Side-chain substitutions in a minibinder for a Ruminococcus FeS cluster biogenesis domain-containing protein

The starting design was a 63-residue minibinder that laid two helices against an FeS cluster biogenesis domain-containing protein from Ruminococcus. All structures and changes in binding described here were computed, not measured.

Target sequence: MKDNRYVKELEQKLLEFCKEIKKIYLISVKVDTMGELTSFKFGLIVDDSIKSTSELAGNLYFNIDCELPFDLVIYTQTEFDGLRGEIGTFAWKIDNSGTVLYG

Starting binder sequence: NPSSSSSASRARKLRQLRRFYDRYLRYQARRASGEGGDAAEDEEDEQFFKAMLYMAALLLASQ

The predicted pose of the binder on its target:
């Protein structure tokens, strides 16, 4: 799935729009009965200069167009590093089961 | 190709908002049932709802 056209396009658009991105994970995908991608979820690790990851996500959703629905989960580097070792957090799930696309 | 891209892009943003509203309804139902939720799922959902509020505000301001 990391080589899927829509996954690669979203990765490129995110990197062009947001220079603060340090790492991108593919967290999960949904496929139809034919095995074709229908939606996907990215994890973004961003520089600590980002003050509100929710506001950043809203700006990315607004400014980035993708033919398929996509979901973003965003952490600053410090937030991610603080949570990724705690079993049961979403950051832990990303770190243990996500596929690195960039970084 | 601003006019065709703009119209299709707005439709896809509205599709995203509908997906998030449906997700909000499921989150509300899960909380109301009193059954224990997955902490990771709750964390993810709460980030999504905040991000959607920002996106919706931007979409409204752009009209």
């Amino acid at each position: 799935m990391k080589d899927n056209r829509y996954v690669k396009e979203l990765e490129q658009k995110l990197l062009e729009f947001c220079k603060e991105i340090k790492k991108i994970y593919l967290i999960s995908v949904k496929v139809d009965t034919m095995g074709e991608l229908t939606s996907f979820k990215f994890g973004l690790i961003v520089d600590d200069s980002i003050k509100s990851t929710s506001e950043l996500a809203g700006n990315l959703y607004f400014n980035i167009d993708c033919e398929l629905p996509f979901d973003l989960v965003i952490y600053t580097q410090t937030e991610f590093d603080g949570l990724r070792g705690e079993i049961g957090t979403f950051a832990w799930k990303i770190d243990n089961s996500g596929t690195v696309l960039y970084g | 190709n601003p006019s065709s891209s703009s119209s299709a892009s707005r439709a896809r943003k509205l599709r995203q908002l509908r997906r998030f509203y449906d997700r909000y309804l499921r989150y509300q139902a899960r909380r109301a049932s009193g059954e224990g939720g997955d902490a990771a799922e709750d964390e993810e959902d709460e980030q999504f709802f905040k991000a959607m509020l920002y996106m919706a505000a931007l979409l409204l301001a752009s009209q």

The binder's first helix followed the target loop from Asp65 to Pro69 and reached the strand bearing Asp71. Its second helix ran from target Phe90, across the strand containing Ile74, to the target helix that displays Tyr61 and Phe62. Each design was built on and compared with the reference, meaning the best design up to that point.

The first design changed Gln16 to Glu, Gln47 to Ile and Leu59 to Gln. The glutamines had hydrogen-bonded to the backbone of target Phe70 and Ile74, respectively, and Leu59 had packed against target Phe62. The model expected binding to fall. Glu16 only grazed the target, Ile47 rested on target Val73, and Gln59 stayed against Phe62. Neither glutamate nor isoleucine has a side-chain donor for a backbone carbonyl, which may have contributed, although the three effects could not be separated.

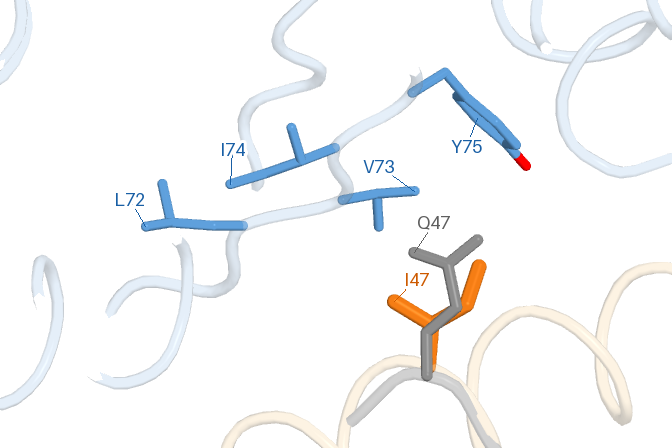
Gln47 to Ile beside target Val73 and Ile74, with the old side chain in gray, the new one in orange and target residues in blue. Only one of the repeated predictions is pictured each time, with dashes for its possible hydrogen bonds; the description keeps to bonds found in a majority of the models.

The second design changed Ala39 to Pro, Tyr54 to Val and Met55 to Phe. Ala39 had made no steady contact, Tyr54 had lain against target Ser54 and Glu55, and Met55 against target Tyr61 and Phe62. Together they produced tighter predicted binding, and this design became the reference. Pro39 brushed target Gly88, Val54 sat on target Glu55 and Gly58, and Phe55 kept the methionine's partners. A phenyl ring plausibly suits that aromatic pair, and a compact valine the surface over a glycine, but neither was tested alone.

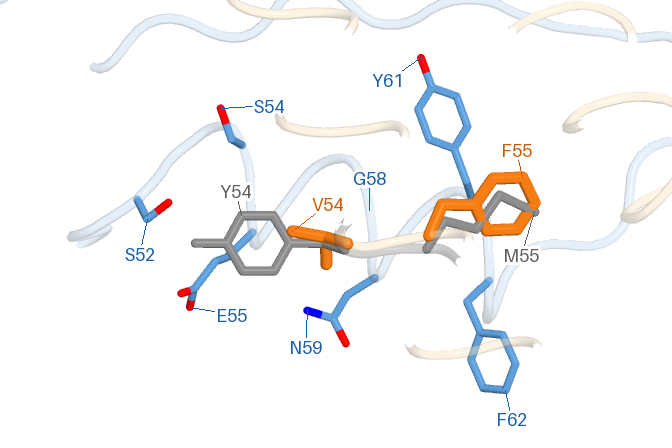
Tyr54 to Val and Met55 to Phe, with target Ser54, Glu55, Gly58, Tyr61 and Phe62.

The third design changed Ser9 to Tyr, Phe20 to Met and Phe48 to Tyr. Ser9 had scarcely reached target Asp65, Phe20 had packed on target Tyr61, and Phe48 had only skimmed Tyr61 and target Asp71. Against the reference, the variant ranked higher for predicted binding and replaced it. Tyr9 lay against Asp65 and hydrogen-bonded to the backbone of target Phe62, Met20 stayed on Tyr61, and Tyr48 hydrogen-bonded to Asp71. Binder Gln16 also settled against Tyr61. The gain could have come from the new bonds or from a better fit around Tyr61.

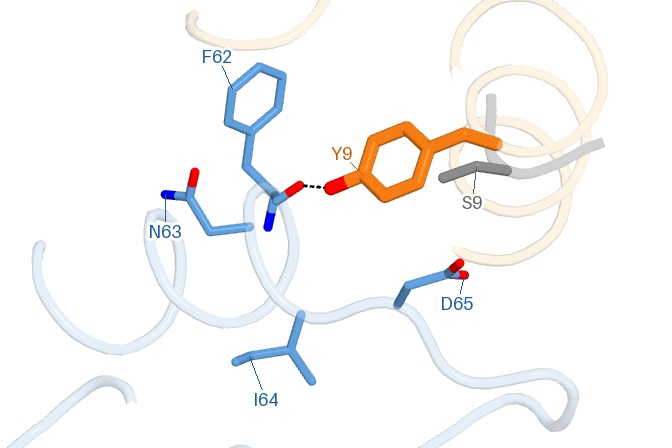
Ser9 to Tyr, with target Phe62, Asn63, Ile64 and Asp65.

The fourth design changed Lys13 to His and Arg15 to Gln. Lys13 had bonded to the backbone of target Tyr61 and Ile64, while Arg15 had lightly touched target Glu67 and Pro69. Binding was expected to drop. His13 packed on target Phe62 and bonded to its backbone, Gln15 found no steady partner, and binder Gln16 left Tyr61. Removing positive charge beside an acidic loop may have played a part, as may the rigidity of histidine.

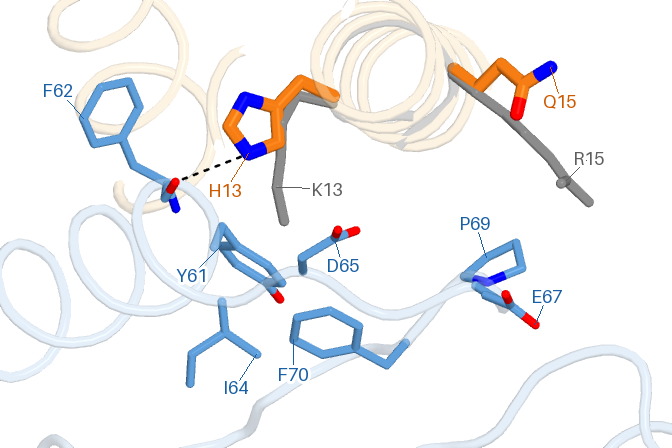
Lys13 to His and Arg15 to Gln, with target Tyr61, Phe62, Ile64, Glu67 and Pro69.

The fifth design changed Met20, which packed on target Tyr61, to Leu, and Tyr48, which bonded to target Asp71, to Ile. The result was weaker predicted binding. Leu20 still met Tyr61, but Ile48 lost steady contact and binder Ala51 came away from Tyr61. Branched leucine may have fitted against the ring less well than flexible methionine, though the pair of substitutions left the cause open.

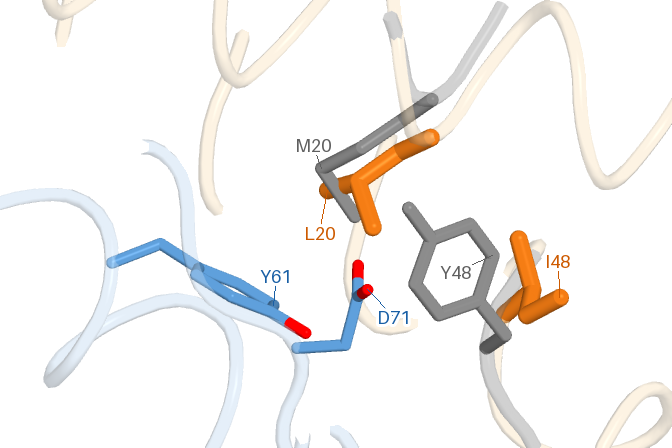
Met20 to Leu and Tyr48 to Ile, with target Tyr61 and Asp71.

The sixth design changed Tyr9 to Phe and Met20 to Arg. Tyr9 had engaged target Asp65 and the Phe62 backbone, and Met20 had lain on target Tyr61. The variant ranked far below the reference for predicted binding. Phe9 packed on Phe62 without a hydrogen bond. Arg20 kept the Tyr61 contact, formed a salt bridge with target Asp71 and bonded to the backbone of target Phe70, while binder Gln16 lost both Tyr61 and Phe70. Arginine appeared to displace its neighbor, and the cost of burying a charge may have outweighed its new bonds.

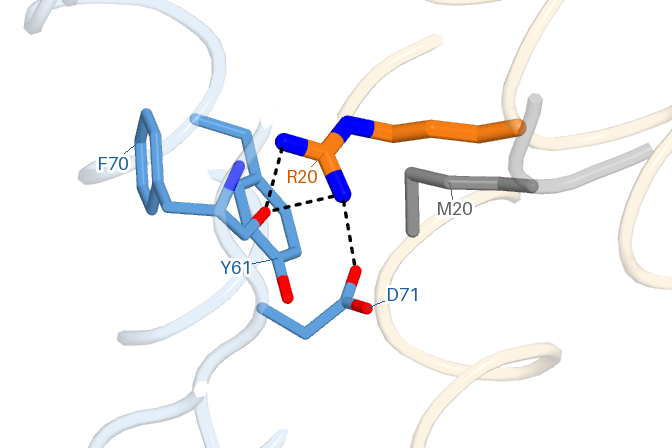
Met20 to Arg, with target Tyr61, Phe70 and Asp71.

The seventh design changed Arg23 to Met and Ala40 to Gln. Arg23 had sat near the like charge of target Lys41, and Ala40 had packed on target Thr89 and Phe90. The model expected binding to fall sharply. Met23 made no steady contact, Gln40 kept the alanine's partners and added a bond to the Thr89 backbone, and distant binder Tyr9 lost its contacts. The local changes did not explain so large a loss. Possibly the larger Gln40 shifted the binder, or Arg23 had been useful for its proximity to target Asp71.

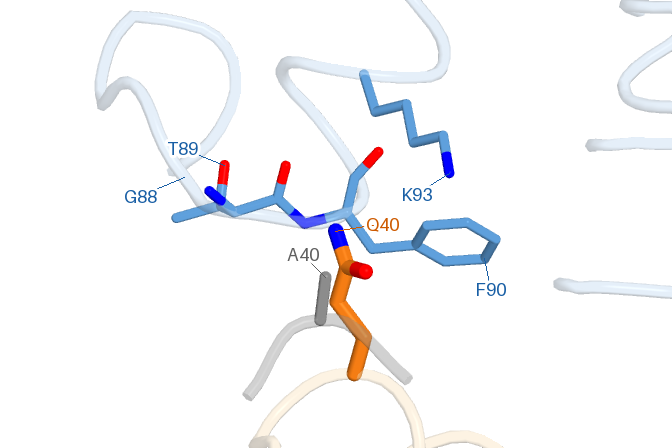
Ala40 to Gln, with target Gly88, Thr89, Phe90 and Lys93.

The eighth design changed Lys13 to Gln and Leu59 to Ile. Lys13 had bonded to the backbone of target Tyr61 and Ile64, and Leu59 had rested on target Phe62. These substitutions gave tighter predicted binding, making this design the reference. Gln13 both packed on Phe62 and bonded to its backbone, and Ile59 remained against it. A neutral, flexible amide may satisfy the backbone without placing a charge beside the ring. His13 had made similar contacts, however, so contacts alone did not account for the gain.

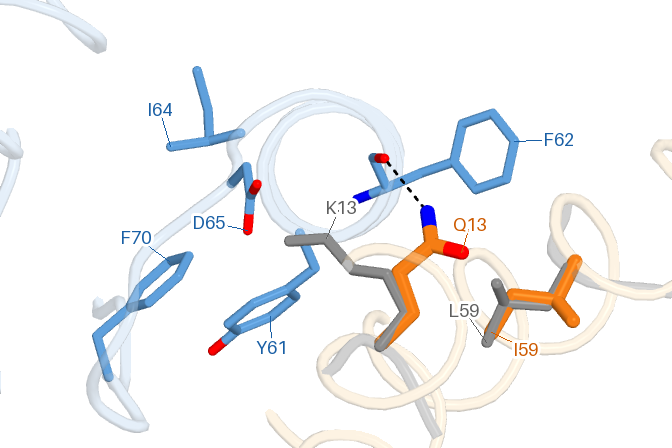
Lys13 to Gln and Leu59 to Ile, with target Tyr61, Phe62 and Ile64.

The ninth design changed Tyr9 to His, Gln13 to Ile and Lys50 to Tyr. Tyr9 and Gln13 had each bonded to the backbone of target Phe62, and Lys50 had grazed target Ser54. In predicted binding, the variant ranked far lower than the reference. His9 preserved the tyrosine's contacts and Tyr50 stayed peripheral, but Ile13 packed on Phe62 without a hydrogen bond. Binder Tyr48 also lost its bond to target Asp71. A likely contributor was isoleucine covering a backbone group that it could not satisfy.

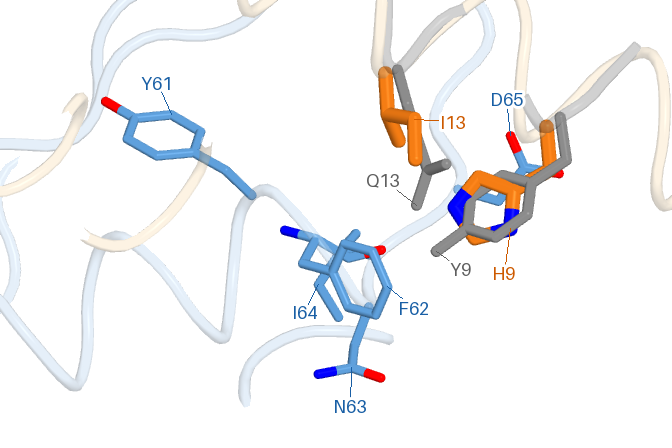
Tyr9 to His and Gln13 to Ile, with target Tyr61, Phe62 and Asp65.

The tenth design changed Tyr9 to Ala, Tyr21 to Arg and Tyr48 to Ile. Tyr9 had engaged target Phe62 and Asp65, Tyr21 had no steady partner, and Tyr48 had bonded to target Asp71. The model expected binding to hold roughly level, and the reference was kept. Ala9 barely reached Asp65, and neither Arg21 nor Ile48 made steady contact. Both interface tyrosines thus seemed dispensable, which pointed to Met20 as the likelier source of the third design's gain and Leu20 of the fifth design's loss.

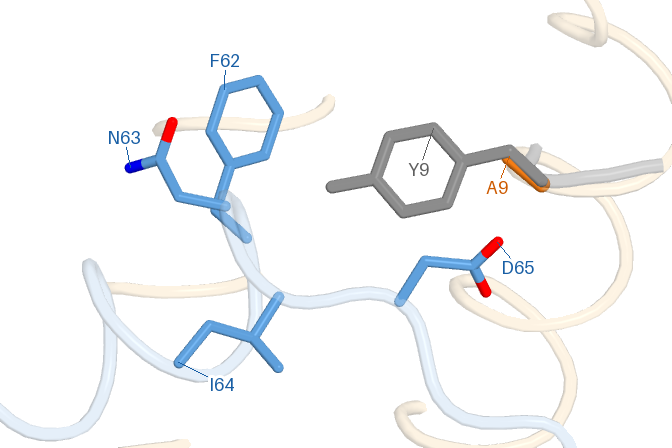
Tyr9 to Ala, with target Phe62, Asn63, Ile64 and Asp65.

The eleventh design changed Gln47 to Met, Phe55 to Tyr and Leu58 to Ser. Gln47 had touched target Val73 and bonded to the Ile74 backbone, Phe55 had packed on target Tyr61 and Phe62, and Leu58 on target Asn59 and Phe62. The combination produced weaker predicted binding. Met47 lay on Val73 and target Tyr75 without the bond, Tyr55 kept both aromatic partners, and Ser58 retained only Phe62. Binder Gln16 again left Tyr61. An added hydroxyl may have been unwelcome in the aromatic cluster, but its effect was not isolated.

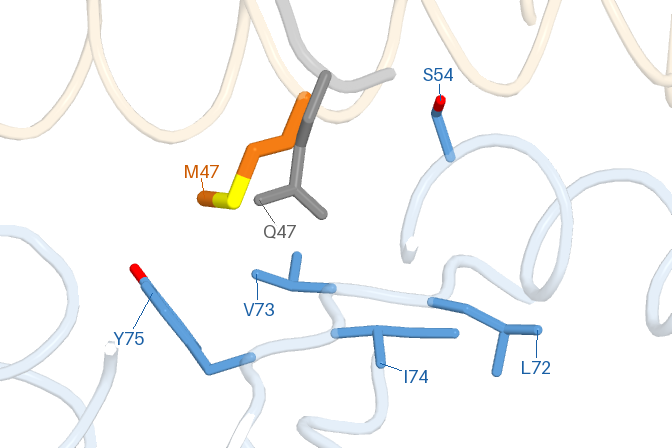
Gln47 to Met, with target Val73, Ile74 and Tyr75.

The twelfth design changed Ser4 to Pro, Ser7 to Pro and Leu53 to Ile, none of which had steadily touched the target. The variant ranked about level with the reference for predicted binding and was not carried forward. The new residues also stayed clear of the interface, and any helix disruption by proline was presumably confined to the binder's N-terminal end.

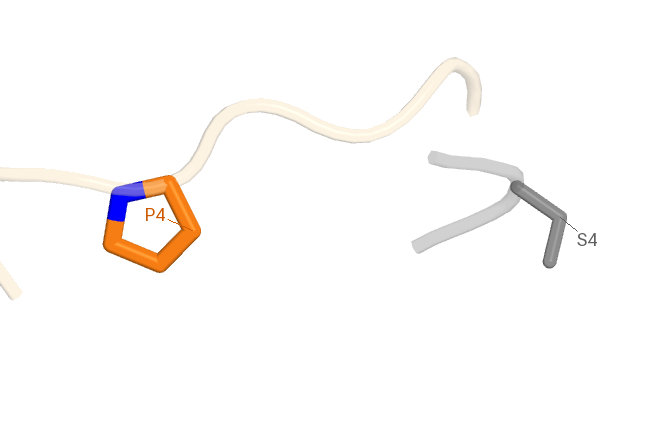
Ser4 to Pro, with the earlier binder overlaid on the new pose and no target residue near enough to draw.

The thirteenth design changed Arg12 to Lys, Val54 to Tyr and Leu58 to His. Arg12 had formed a salt bridge with target Asp65 and lain against Glu67, Val54 had covered target Glu55 and Gly58, and Leu58 had met target Asn59 and Phe62. Binding was expected to stay about the same, so the reference stood. Lys12 paired with both Asp65 and Glu67, Tyr54 returned to target Ser54 and Glu55, and His58 kept Phe62. Lysine preserved the charge facing the acidic loop, and the tolerated return of Tyr54 suggested that valine had not driven the second design's gain.

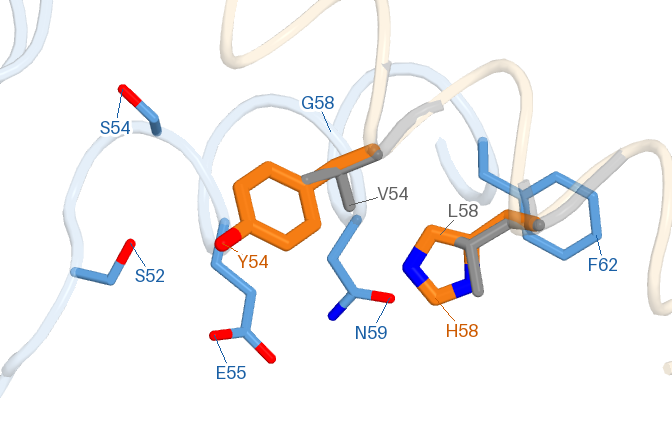
Val54 to Tyr and Leu58 to His, with target Ser54, Glu55, Gly58, Asn59 and Phe62.

The fourteenth design changed Arg12 to Trp, Gln47 to Thr and Tyr48 to His. The old residues had bonded to target Asp65, the Ile74 backbone and Asp71, respectively. The substitutions left predicted binding essentially unaltered and were not retained. Trp12 spread over target Asp65, Cys66 and Phe70, Thr47 touched target Val73, and His48 rested on Asp71, which gained a salt bridge from binder Arg23. These interactions may have offset the lost bonds, or those bonds may have contributed little.

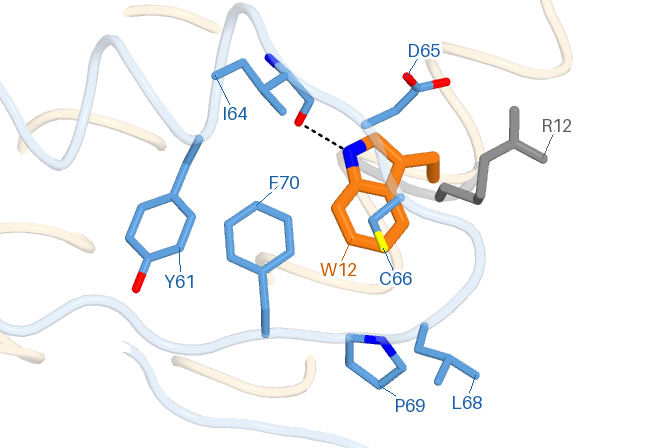
Arg12 to Trp, with target Asp65, Cys66 and Phe70.

The fifteenth design changed Arg15 to Lys and Tyr48 to Gly. Arg15 had bonded to the backbone of target Glu67 and packed on Pro69, and Tyr48 had bonded to target Asp71. The variant ranked about equally with the reference for predicted binding and did not replace it. Neither new residue made steady contact, and binder Arg23 again paired with Asp71. Neither original side chain appeared essential, perhaps because water or a neighbor could take over its polar contacts.

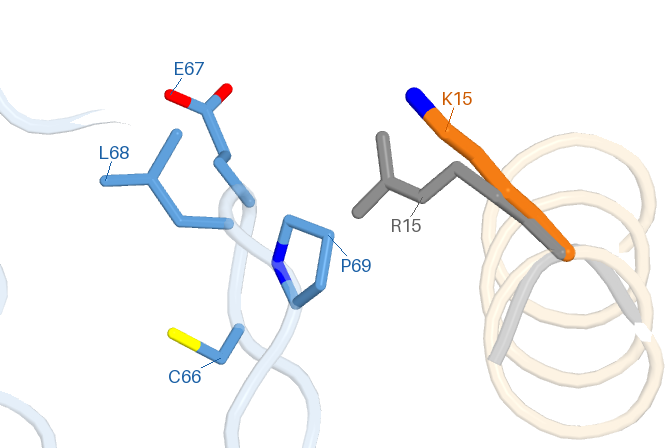
Arg15 to Lys, with target Cys66, Glu67, Leu68 and Pro69.

The sixteenth design changed Tyr9 to Phe, Tyr48 to Ala and Leu58 to Asp. Tyr9 had engaged target Phe62 and Asp65, Tyr48 target Asp71, and Leu58 target Asn59 and Phe62. The model expected little change in binding, and the reference remained. Phe9 lay along target Asn63, Ile64 and Asp65, Ala48 made no steady contact, and Asp58 still touched Phe62. Position 58 was probably exposed enough to accept a charge, and the tolerance of Phe9 implicated Arg20 in the sixth design's large loss.

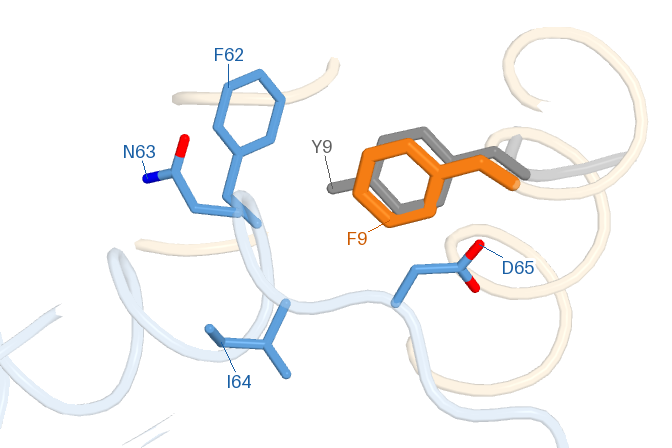
Tyr9 to Phe, with target Phe62, Asn63, Ile64 and Asp65.

The seventeenth design changed Lys50, which grazed target Ser54, to Leu, and Ser62, which packed on target Phe62, to Asn. The pair yielded weaker predicted binding. Both new residues kept the old contacts, while binder Glu44 lost target Val73 and binder Ala51 lost target Ala57. The second helix may have shifted slightly, but the contacts offered no clear explanation.

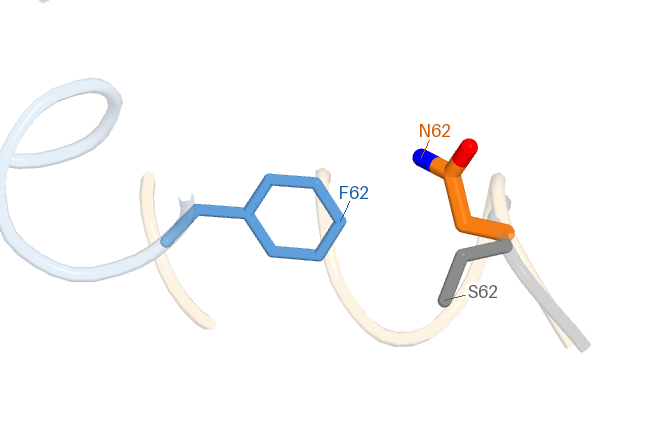
Ser62 to Asn, with target Phe62.

The eighth design was the best overall, with far stronger predicted binding than the starting design and a confidently modelled interface. Its substitutions from the start were Tyr9, Gln13, Met20, Pro39, Tyr48, Val54, Phe55 and Ile59.

Final binder sequence: NPSSSSSAYRARQLRQLRRMYDRYLRYQARRASGEGGDPAEDEEDEQYFKAMLVFAALILASQ

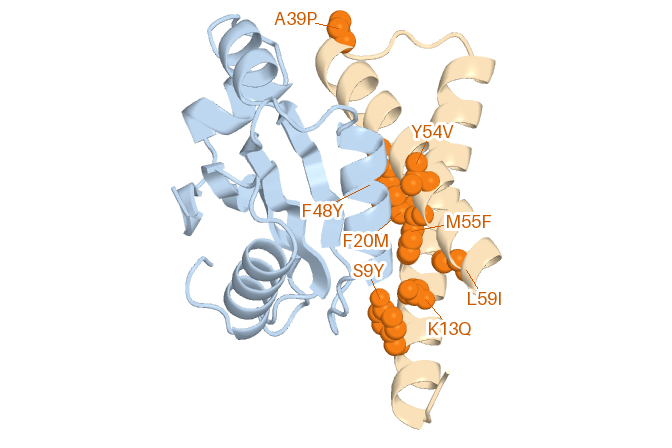
The final complex, with the target in pale blue, the binder in pale orange and side chains that differ from the start as orange spheres.

Overall, the predictions favored a binder that enclosed target Tyr61 and Phe62, although every preference was inferred from combined substitutions. Those rings were best served by a flexible nonpolar methionine at binder position 20, phenylalanine at 55 and an aliphatic residue at 59. Glutamines at 13 and 16 supplied neutral hydrogen bonds to the backbone of target Phe62 and Phe70. The favored design also kept a small Ala40 against target Thr89 and Phe90, Arg23 nearby in the charged region, and salt bridges from binder Arg19, Asp38 and Glu44 to target Asp71, Lys93 and Lys41, though these bridges were never varied. Binder positions 9, 12, 15, 48, 54 and 58 tolerated alternatives despite their contacts. The predictions argued most strongly against the combinations containing Arg20, Ile13, or Met23 with Gln40, and less strongly against those containing Leu20, His13, Glu16, Tyr55 or Leu50 with Asn62.